# Editing a minibinder against formaldehyde-activating enzyme

The target is formaldehyde-activating enzyme from Actinomycetota.

Target sequence: MATQIGEGSAGSGAEAVRVTTVLGDREGPVGTAWATAIATPSMGHSPFVVVAKPNLPVVPVTLLVPAVGVSDQRHADLTMGAAQAGVAAAVLDLQMDDPDGDHCLIVSVWVDPDADSEEPVFDNTRDATIAALKQGAAGGPWHPNLTAVETPENPRFRRGR

Starting binder sequence: KRKVTKGKNTITLEIDGKIKTSIPYPDPDDDDDPDDPDGLYAKNKKIMDDIYDKIKDYIEENN

The two are predicted to dock like this:
Amino acid sequence: MATQIGEGSAGSGAEAVRVTTVLGDREGPVGTAWATAIATPSMGHSPFVVVAKPNLPVVPVTLLVPAVGVSDQRHADLTMGAAQAGVAAAVLDLQMDDPDGDHCLIVSVWVDPDADSEEPVFDNTRDATIAALKQGAAGGPWHPNLTAVETPENPRFRRGR
Amino acid sequence: KRKVTKGKNTITLEIDGKIKTSIPYPDPDDDDDPDDPDGLYAKNKKIMDDIYDKIKDYIEENN
């Protein structure tokens, strides 16, 4: 399959959740990224496999990558608990067509560091993930502004007029 | 040094002798029909065996 990349968000204030999804073949570059990410956990947060229930991974096999470094136990519990369940609910609700288990999914989840409520985090993560997956499946250019850039620039380099 | 090990219901990743990641692995005792080649246990086992192999290959190339 072609790689699908989507973005979604849901909720407001401290219960806001933002999601990026990357869906592709397990034997393709997304599968390589999936395995590399879980083998190289980064500082302050570790990717993990999303389950529908203990020892039962969702299909397509899904890696959740926390987008914010986990600095306290409450935020960790919300990310590994309610947000994981929200991602699982989205994958199950969409009934993603992967009968042979040949696809894999990476979900980067940003849970607001000030979040404190399980139910909104679950609901918002589910909704954000559904939106991201639907956007990714729709295709099209997700960075049209790149084609309009004639001369790249950054804070240390700007070509004159 | 990374090491990955496949156990009964968990794939375990160790870094420098310490467990860093525990990955779910299907347990046939949790499935109603684990011998069905088209069933859920067989599908999940194939997926997680493929994932284990990719992690192992990465570790062998980068240890």
């Amino acid at each position: 399959m072609a790689t699908q990349i989507g973005e979604g968000s849901a909720g407001s204030g401290a219960e806001a959740v933002r999601v990026t999804t990357v869906l592709g073949d397990r034997e393709g570059p997304v599968g390589t990224a999936w395995a590399t990410a879980i083998a190289t956990p980064s500082m302050g947060h570790s990717p993990f496999v999303v389950v529908a229930k203990p020892n039962l991974p969702v299909v397509p096999v899904t890696l959740l990558v926390p987008a914010v470094g986990v600095s306290d136990q409450r935020h960790a519990d919300l990310t590994m608990g309610a947000a994981q369940a929200g991602v699982a609910a989205a994958v199950l609700d969409l009934q993603m067509d992967d009968p042979d288990g040949d696809h894999c999914l990476i979900v980067s989840v940003w849970v607001d560091p000030d979040a404190d409520s399980e139910e909104p985090v679950f609901d918002n993560t589910r909704d954000a993930t559904i939106a991201a997956l639907k956007q990714g499946a729709a295709g099209g250019p997700w960075h049209p502004n790149l084609t309009a850039v004639e001369t790249p620039e950054n804070p240390r380099f700007r070509r004159g007029r | 040094k990374r090491k990955v090990t496949k156990g009964k219901n968990t794939i375990t990743l160790e870094i420098d002798g310490k467990i860093k990641t525990s990955i779910p692995y299907p347990d046939p005792d949790d499935d109603d029909d684990p011998d069905d080649p088209d069933g859920l246990y067989a599908k999940n086992k194939k997926i997680m065996d493929d994932i284990y192999d990719k992690i192992k290959d990465y570790i062998e190339e980068n240890n």

Every structure and outcome here reflects how a structure prediction model sees the interface, and none is a laboratory measurement.

1. Problem: K43, on the binder's helix, hydrogen bonds to the backbone of target D98 and P99 and rests against D100. What does K43G do? Solution: Predicted binding is essentially unchanged, so the starting sequence remains the working design. G43 has no lasting contact, but binder P26 now meets target P57, and binder Y41 and N44 meet target L56. These gains may offset the lost bonds.

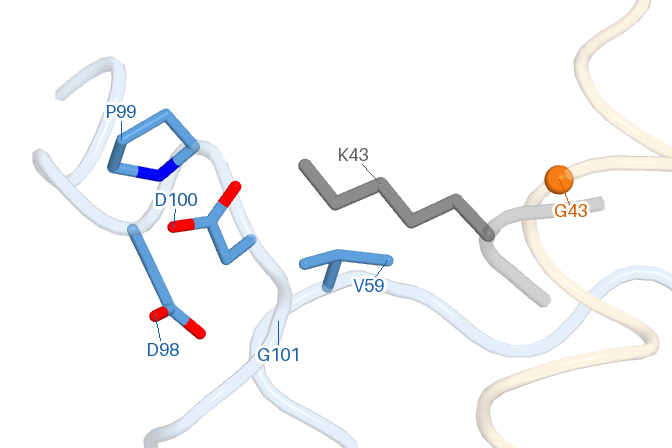
K43G near target V59 and D98 to G101, with the old side chain gray, the new residue orange and target residues blue. Here and below, any dashes link polar atoms that lie close in one sampled model; only those that persist from model to model count as bonds in the text.

2. Problem: Binder I55, farther along the helix, lies against target I38. How does I55F fare? Solution: It is expected to hurt badly and is dropped. The binder can no longer be placed with confidence, so its new contacts are unknown. A rigid aromatic ring may be too large for the space beside target I38.

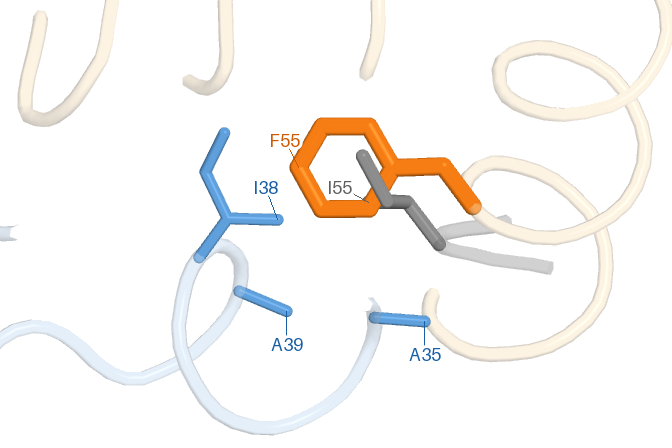
I55F with target A35, I38 and A39.

3. Problem: The binder's helical I51 touches target W34. What follows from shortening it with I51V? Solution: The modelled interaction stays about as strong, and the working design keeps I51. Valine still touches target W34 and also meets V61, so a smaller branched side chain appears to serve about equally well.

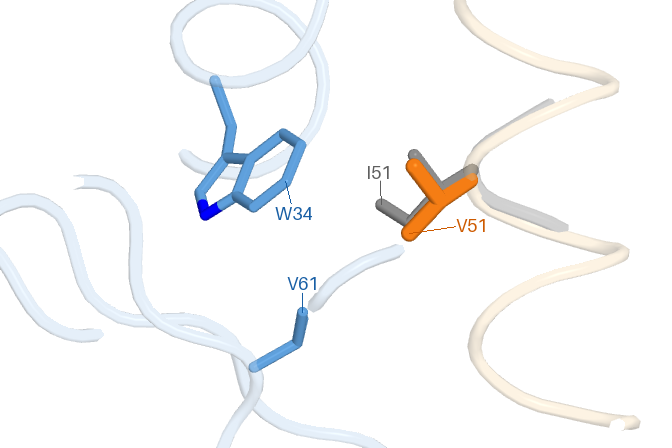
I51V beside target W34 and V61.

4. Problem: T21, on the binder's third strand, sits against target I38. What is the effect of T21H? Solution: It is expected neither to help nor to hurt, and is not kept. Histidine contacts target I38 and P47 and hydrogen bonds to both backbones, while binder K43 loses target D100. The new bonds may only repay the cost of taking a polar ring out of water.

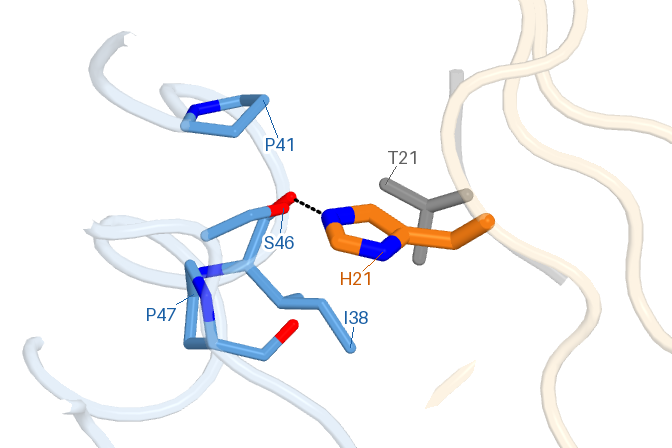
T21H with target I38, P41, S46 and P47.

5. Problem: Binder I51 still leans from the helix onto target W34. What happens with I51M? Solution: Predicted binding is improved, and I51M enters the working design. Methionine touches target R26 and V61 as well as W34. Its longer, flexible chain probably fills this site more fully, reaching the arginine that neither isoleucine nor valine contacts.

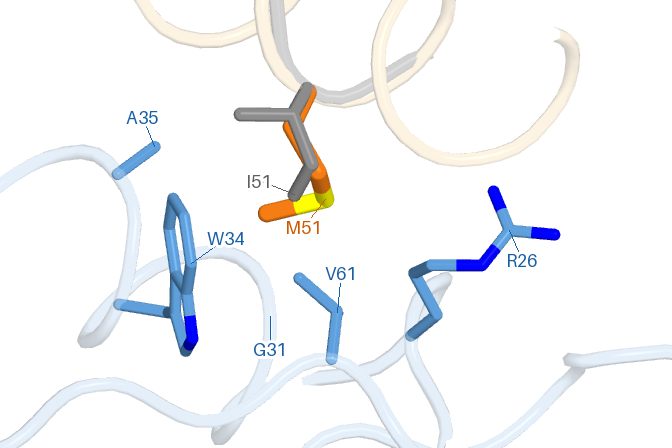
I51M among target R26, G31, W34, A35 and V61.

6. Problem: N44, on the binder's helix, only grazes target L56, P57 and V59. Does N44T change anything? Solution: Expected affinity is about the same, so N44 stays. Threonine settles against target P57, while binder I23 loses contact with target I38. One small nonpolar contact seems to be traded for another.

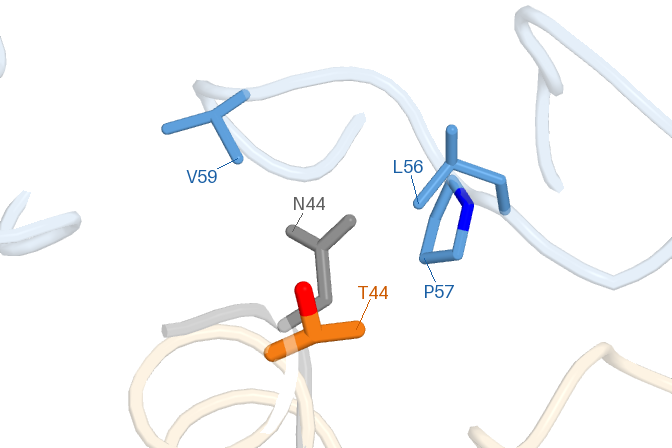
N44T near target L56, P57 and V59.

7. Problem: Binder D30 lies in a loop and just brushes target N55. What comes of D30T? Solution: The edit leaves predicted binding much as it was and is set aside. Threonine makes no persistent contact with the target. The position is probably too peripheral for the loss of its negative charge to matter.

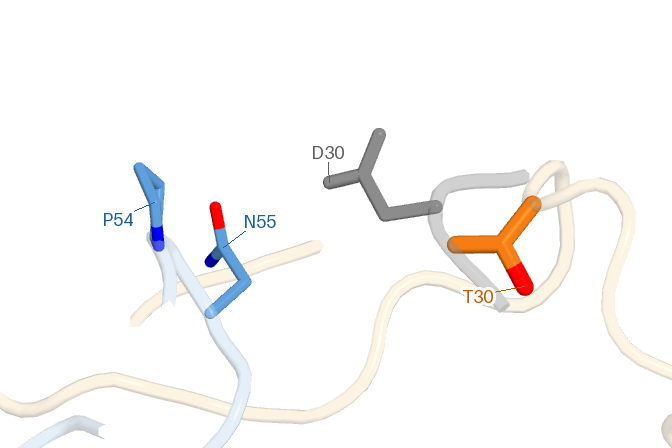
D30T with target P54 and N55.

8. Problem: On the third strand, binder T21 still contacts target I38. How does T21L compare? Solution: It is expected to enhance affinity and joins I51M in the working design. Leucine spans target I38, P41 and P47, although binder I23 loses its contact with I38. This nonpolar patch appears to reward a larger hydrocarbon side chain more than it does histidine's hydrogen bonds.

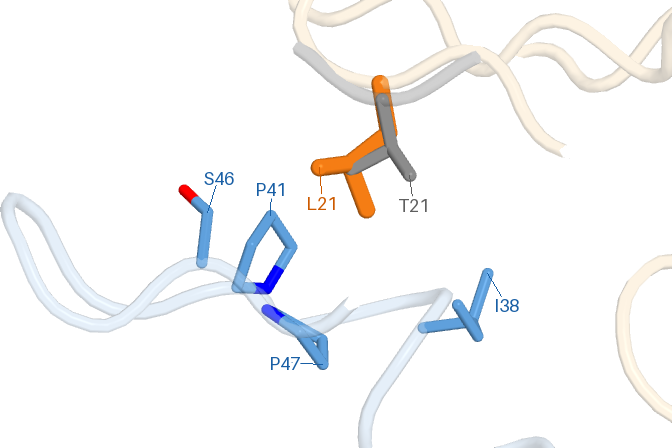
T21L with target I38, P41, S46 and P47.

9. Problem: N9, in a binder loop, rests on target N55. What does N9H do? Solution: There is little change in the modelled interaction, and N9 is retained. Histidine only skims target N55. Elsewhere, binder K43 gains target V59 and binder M51 loses target V61, small shifts that may cancel out.

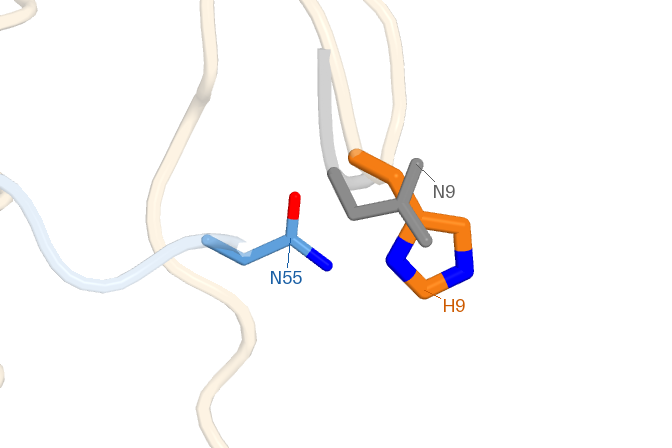
N9H beside target N55.

10. Problem: K20, on the binder's third strand, has no regular partner on the target. What is expected of K20H? Solution: Predicted binding holds roughly level, so the edit is not carried forward. Histidine does reach target P41. Binder L21 already touches that proline, which may be why another contact there adds so little.

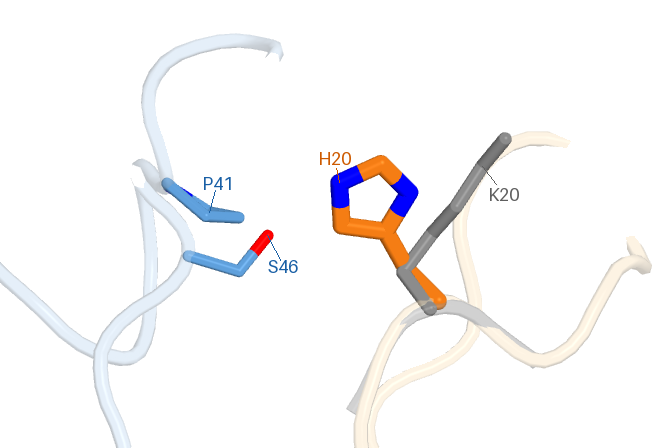
K20H near target P41 and S46.

11. Problem: The working design still has its loop residue N9 against target N55. How does N9F turn out? Solution: The modelled interaction gets far weaker, and the edit is discarded. No reliable placement of the binder emerges, so any explanation is tentative. Since histidine is tolerated, the trouble may be phenylalanine's greater size and lack of polar atoms, more than the presence of a ring.

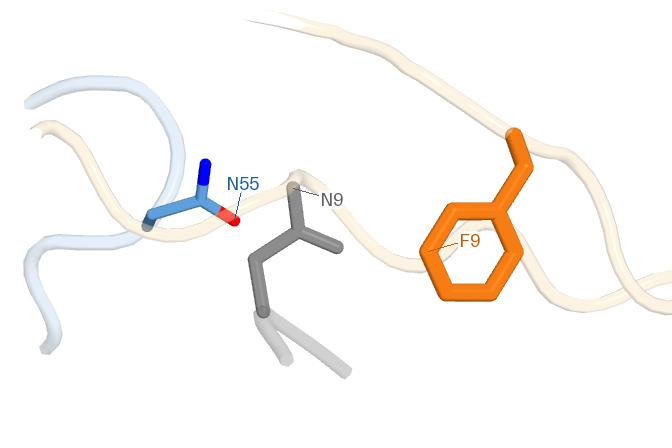
N9F, laid onto the earlier design's pose, with target N55.

12. Problem: R2, on the binder's first strand, hydrogen bonds to the backbone of target A39 and touches T40. What does R2Q bring? Solution: It is expected to reduce affinity, so R2 stays. Glutamine preserves the hydrogen bond but loses target T40, and binder L13 loses target A39. Arginine's longer chain may help hold this edge of the interface together.

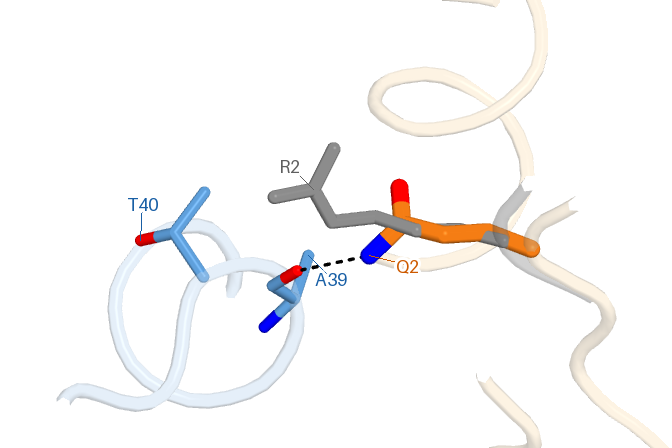
R2Q with target A39 and T40.

13. Problem: P24, on the binder's third strand, contacts target V49, V51, N55 and P57. What is the result of P24V? Solution: The modelled interaction gets stronger, and the working design becomes T21L+P24V+I51M. Valine keeps all those partners except N55. Binder I23 regains target I38, binder P26 meets target P57, and binder Y41 hydrogen bonds to the backbone of target P54. Binder K43 loses target P99 and D100, while binder K46 is no longer near the like charge of target R26. Valine suits a strand better than proline does and may let its neighbors settle more closely.

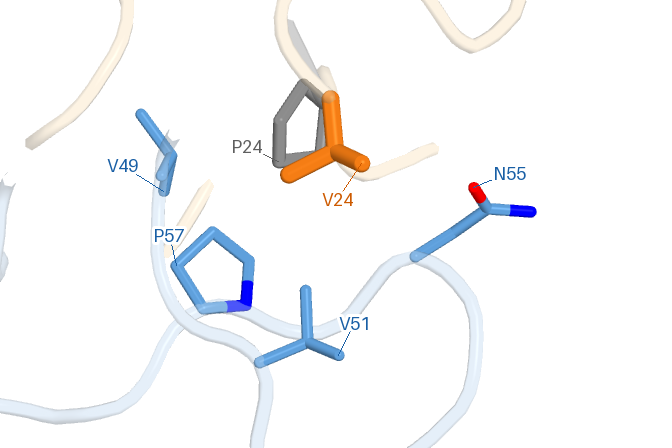
P24V among target V49, V51, N55 and P57.

14. Problem: Y58, late in the binder's helix, lies across target T36, A39 and T40. What happens when Y58F removes its hydroxyl? Solution: Predicted binding is sharply reduced, and tyrosine stays. Phenylalanine touches the same residues, so the contacts do not explain the loss. The hydroxyl may suit the partly polar surroundings of the target's threonines.

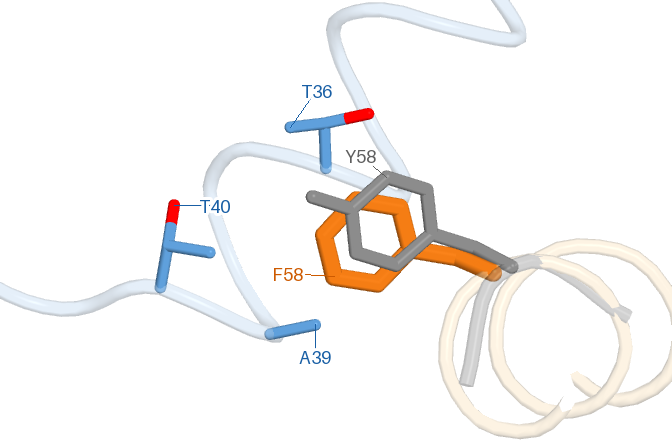
Y58F with target T36, A39 and T40.

15. Problem: In the working design, helical N44 now rests against target L56. How does N44L fare? Solution: This edit is expected to hurt greatly and is left out. The binder's position becomes too uncertain to assign contacts. Threonine was tolerated in an earlier design, so the site may need a small or polar residue despite its nonpolar neighbors.

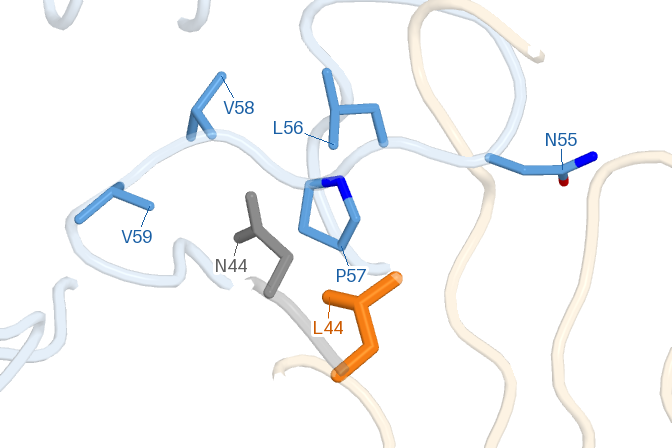
N44L, laid onto the earlier design's pose, with target N55 to V59.

16. Problem: P26, in a binder loop, sits on target P57. What follows from P26N? Solution: The modelled interaction becomes much weaker, so proline is kept. N26 forms a hydrogen bond from its backbone to that of target N55, and binder I15 and Y25 gain target P41 and P57, respectively. However, binder N9, L13 and L21 lose target N55, A39 and P47, in that order, and binder K46 again approaches target R26. Proline's rigidity probably supports a fit that the new bond cannot replace.

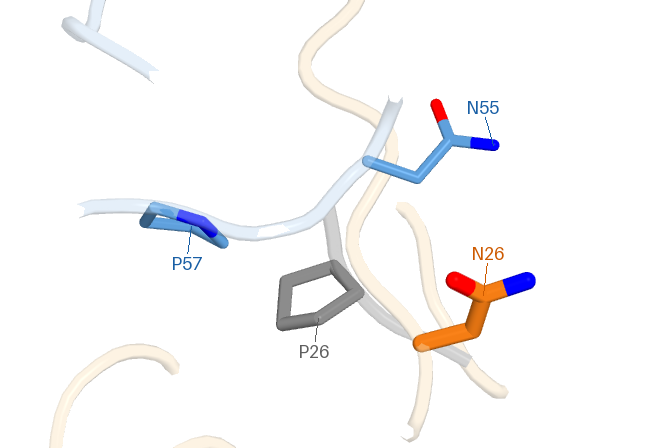
P26N near target N55 and P57.

17. Problem: The binder's helical K54 forms a salt bridge with target E27 and hydrogen bonds to the backbone of target R26. What does K54H do? Solution: It is expected to reduce affinity severely and is not adopted. The predicted complex is too uncertain to show what histidine touches. Being shorter and mostly uncharged, it probably cannot reproduce lysine's interactions.

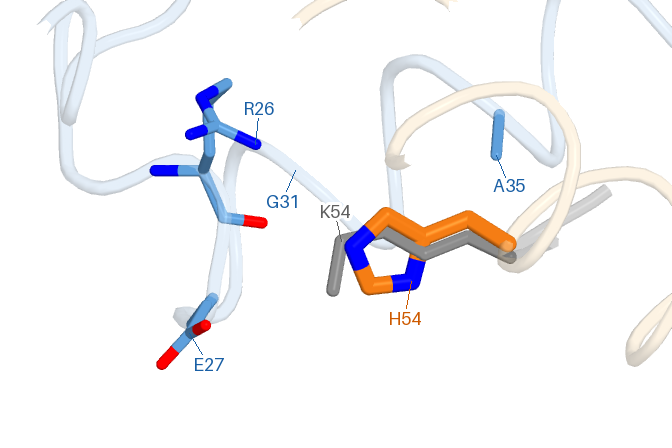
K54H with target R26, E27, G31 and A35.

18. Problem: L13, on the binder's second strand, contacts target A39 and P41. What is the effect of L13K? Solution: Predicted binding is greatly reduced, and the working design keeps leucine. Lysine finds no stable partner on the target, and binder Y41 loses both its hydrogen bond to target P54 and its contacts with N55 and L56. A charge beside this nonpolar patch may shift the whole binder.

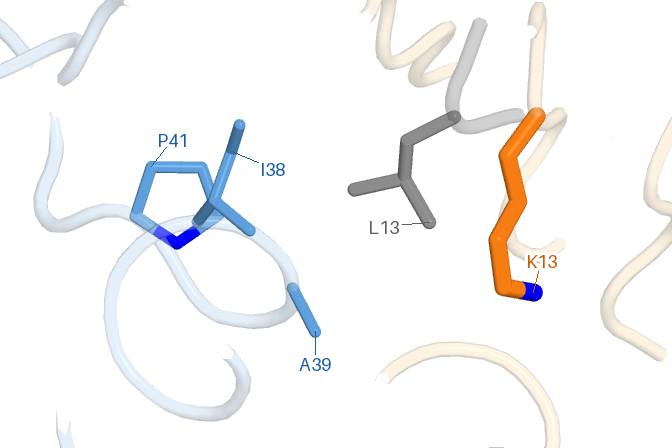
L13K with target I38, A39 and P41.

The best design overall is T21L+P24V+I51M. Its predicted binding is much improved over the start, and its interface is modelled with confidence.

Final binder sequence: KRKVTKGKNTITLEIDGKIKLSIVYPDPDDDDDPDDPDGLYAKNKKIMDDMYDKIKDYIEENN

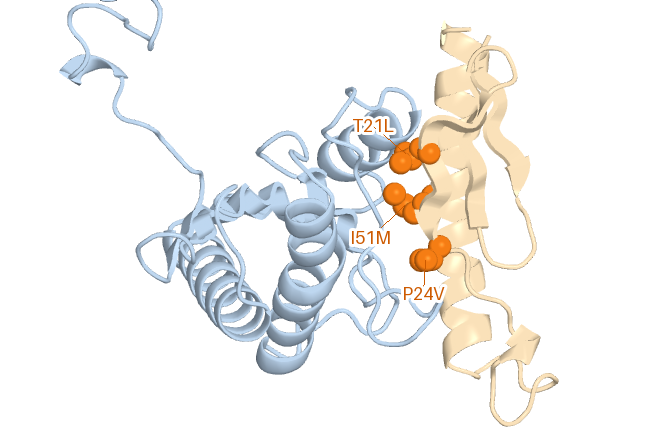
The final complex, with the target pale blue, the binder pale orange and the side chains changed by T21L+P24V+I51M as orange spheres.

The predictions favor a binder that covers this target's nonpolar patches with well-fitted, nonaromatic hydrophobic side chains. On the binder's strands, that means L13 against target A39 and P41, L21 against target I38 and P47, and V24 against target V49, V51 and P57. On its helix, they favor a long, flexible M51 across target R26, W34 and V61, and a branched I55 beside target A35 and I38.

Around this core, the predictions favor keeping binder K54 for its charge pairing with target E27, Y58 with its hydroxyl, R2 with its long reach, and P26 as a rigid loop residue. Binder Y41 also hydrogen bonds to the backbone of target P54, though no edit tests it directly.

The changes to avoid in the binder are phenylalanine at 9, 55 or 58, lysine at 13, leucine at 44, asparagine at 26, histidine at 54 and, less severely, glutamine at 2. The edits tried at 20, 30 and 43 make little predicted difference. An added hydrogen bond does not by itself improve predicted binding, so each new contact is best judged alongside what happens to the rest of the interface.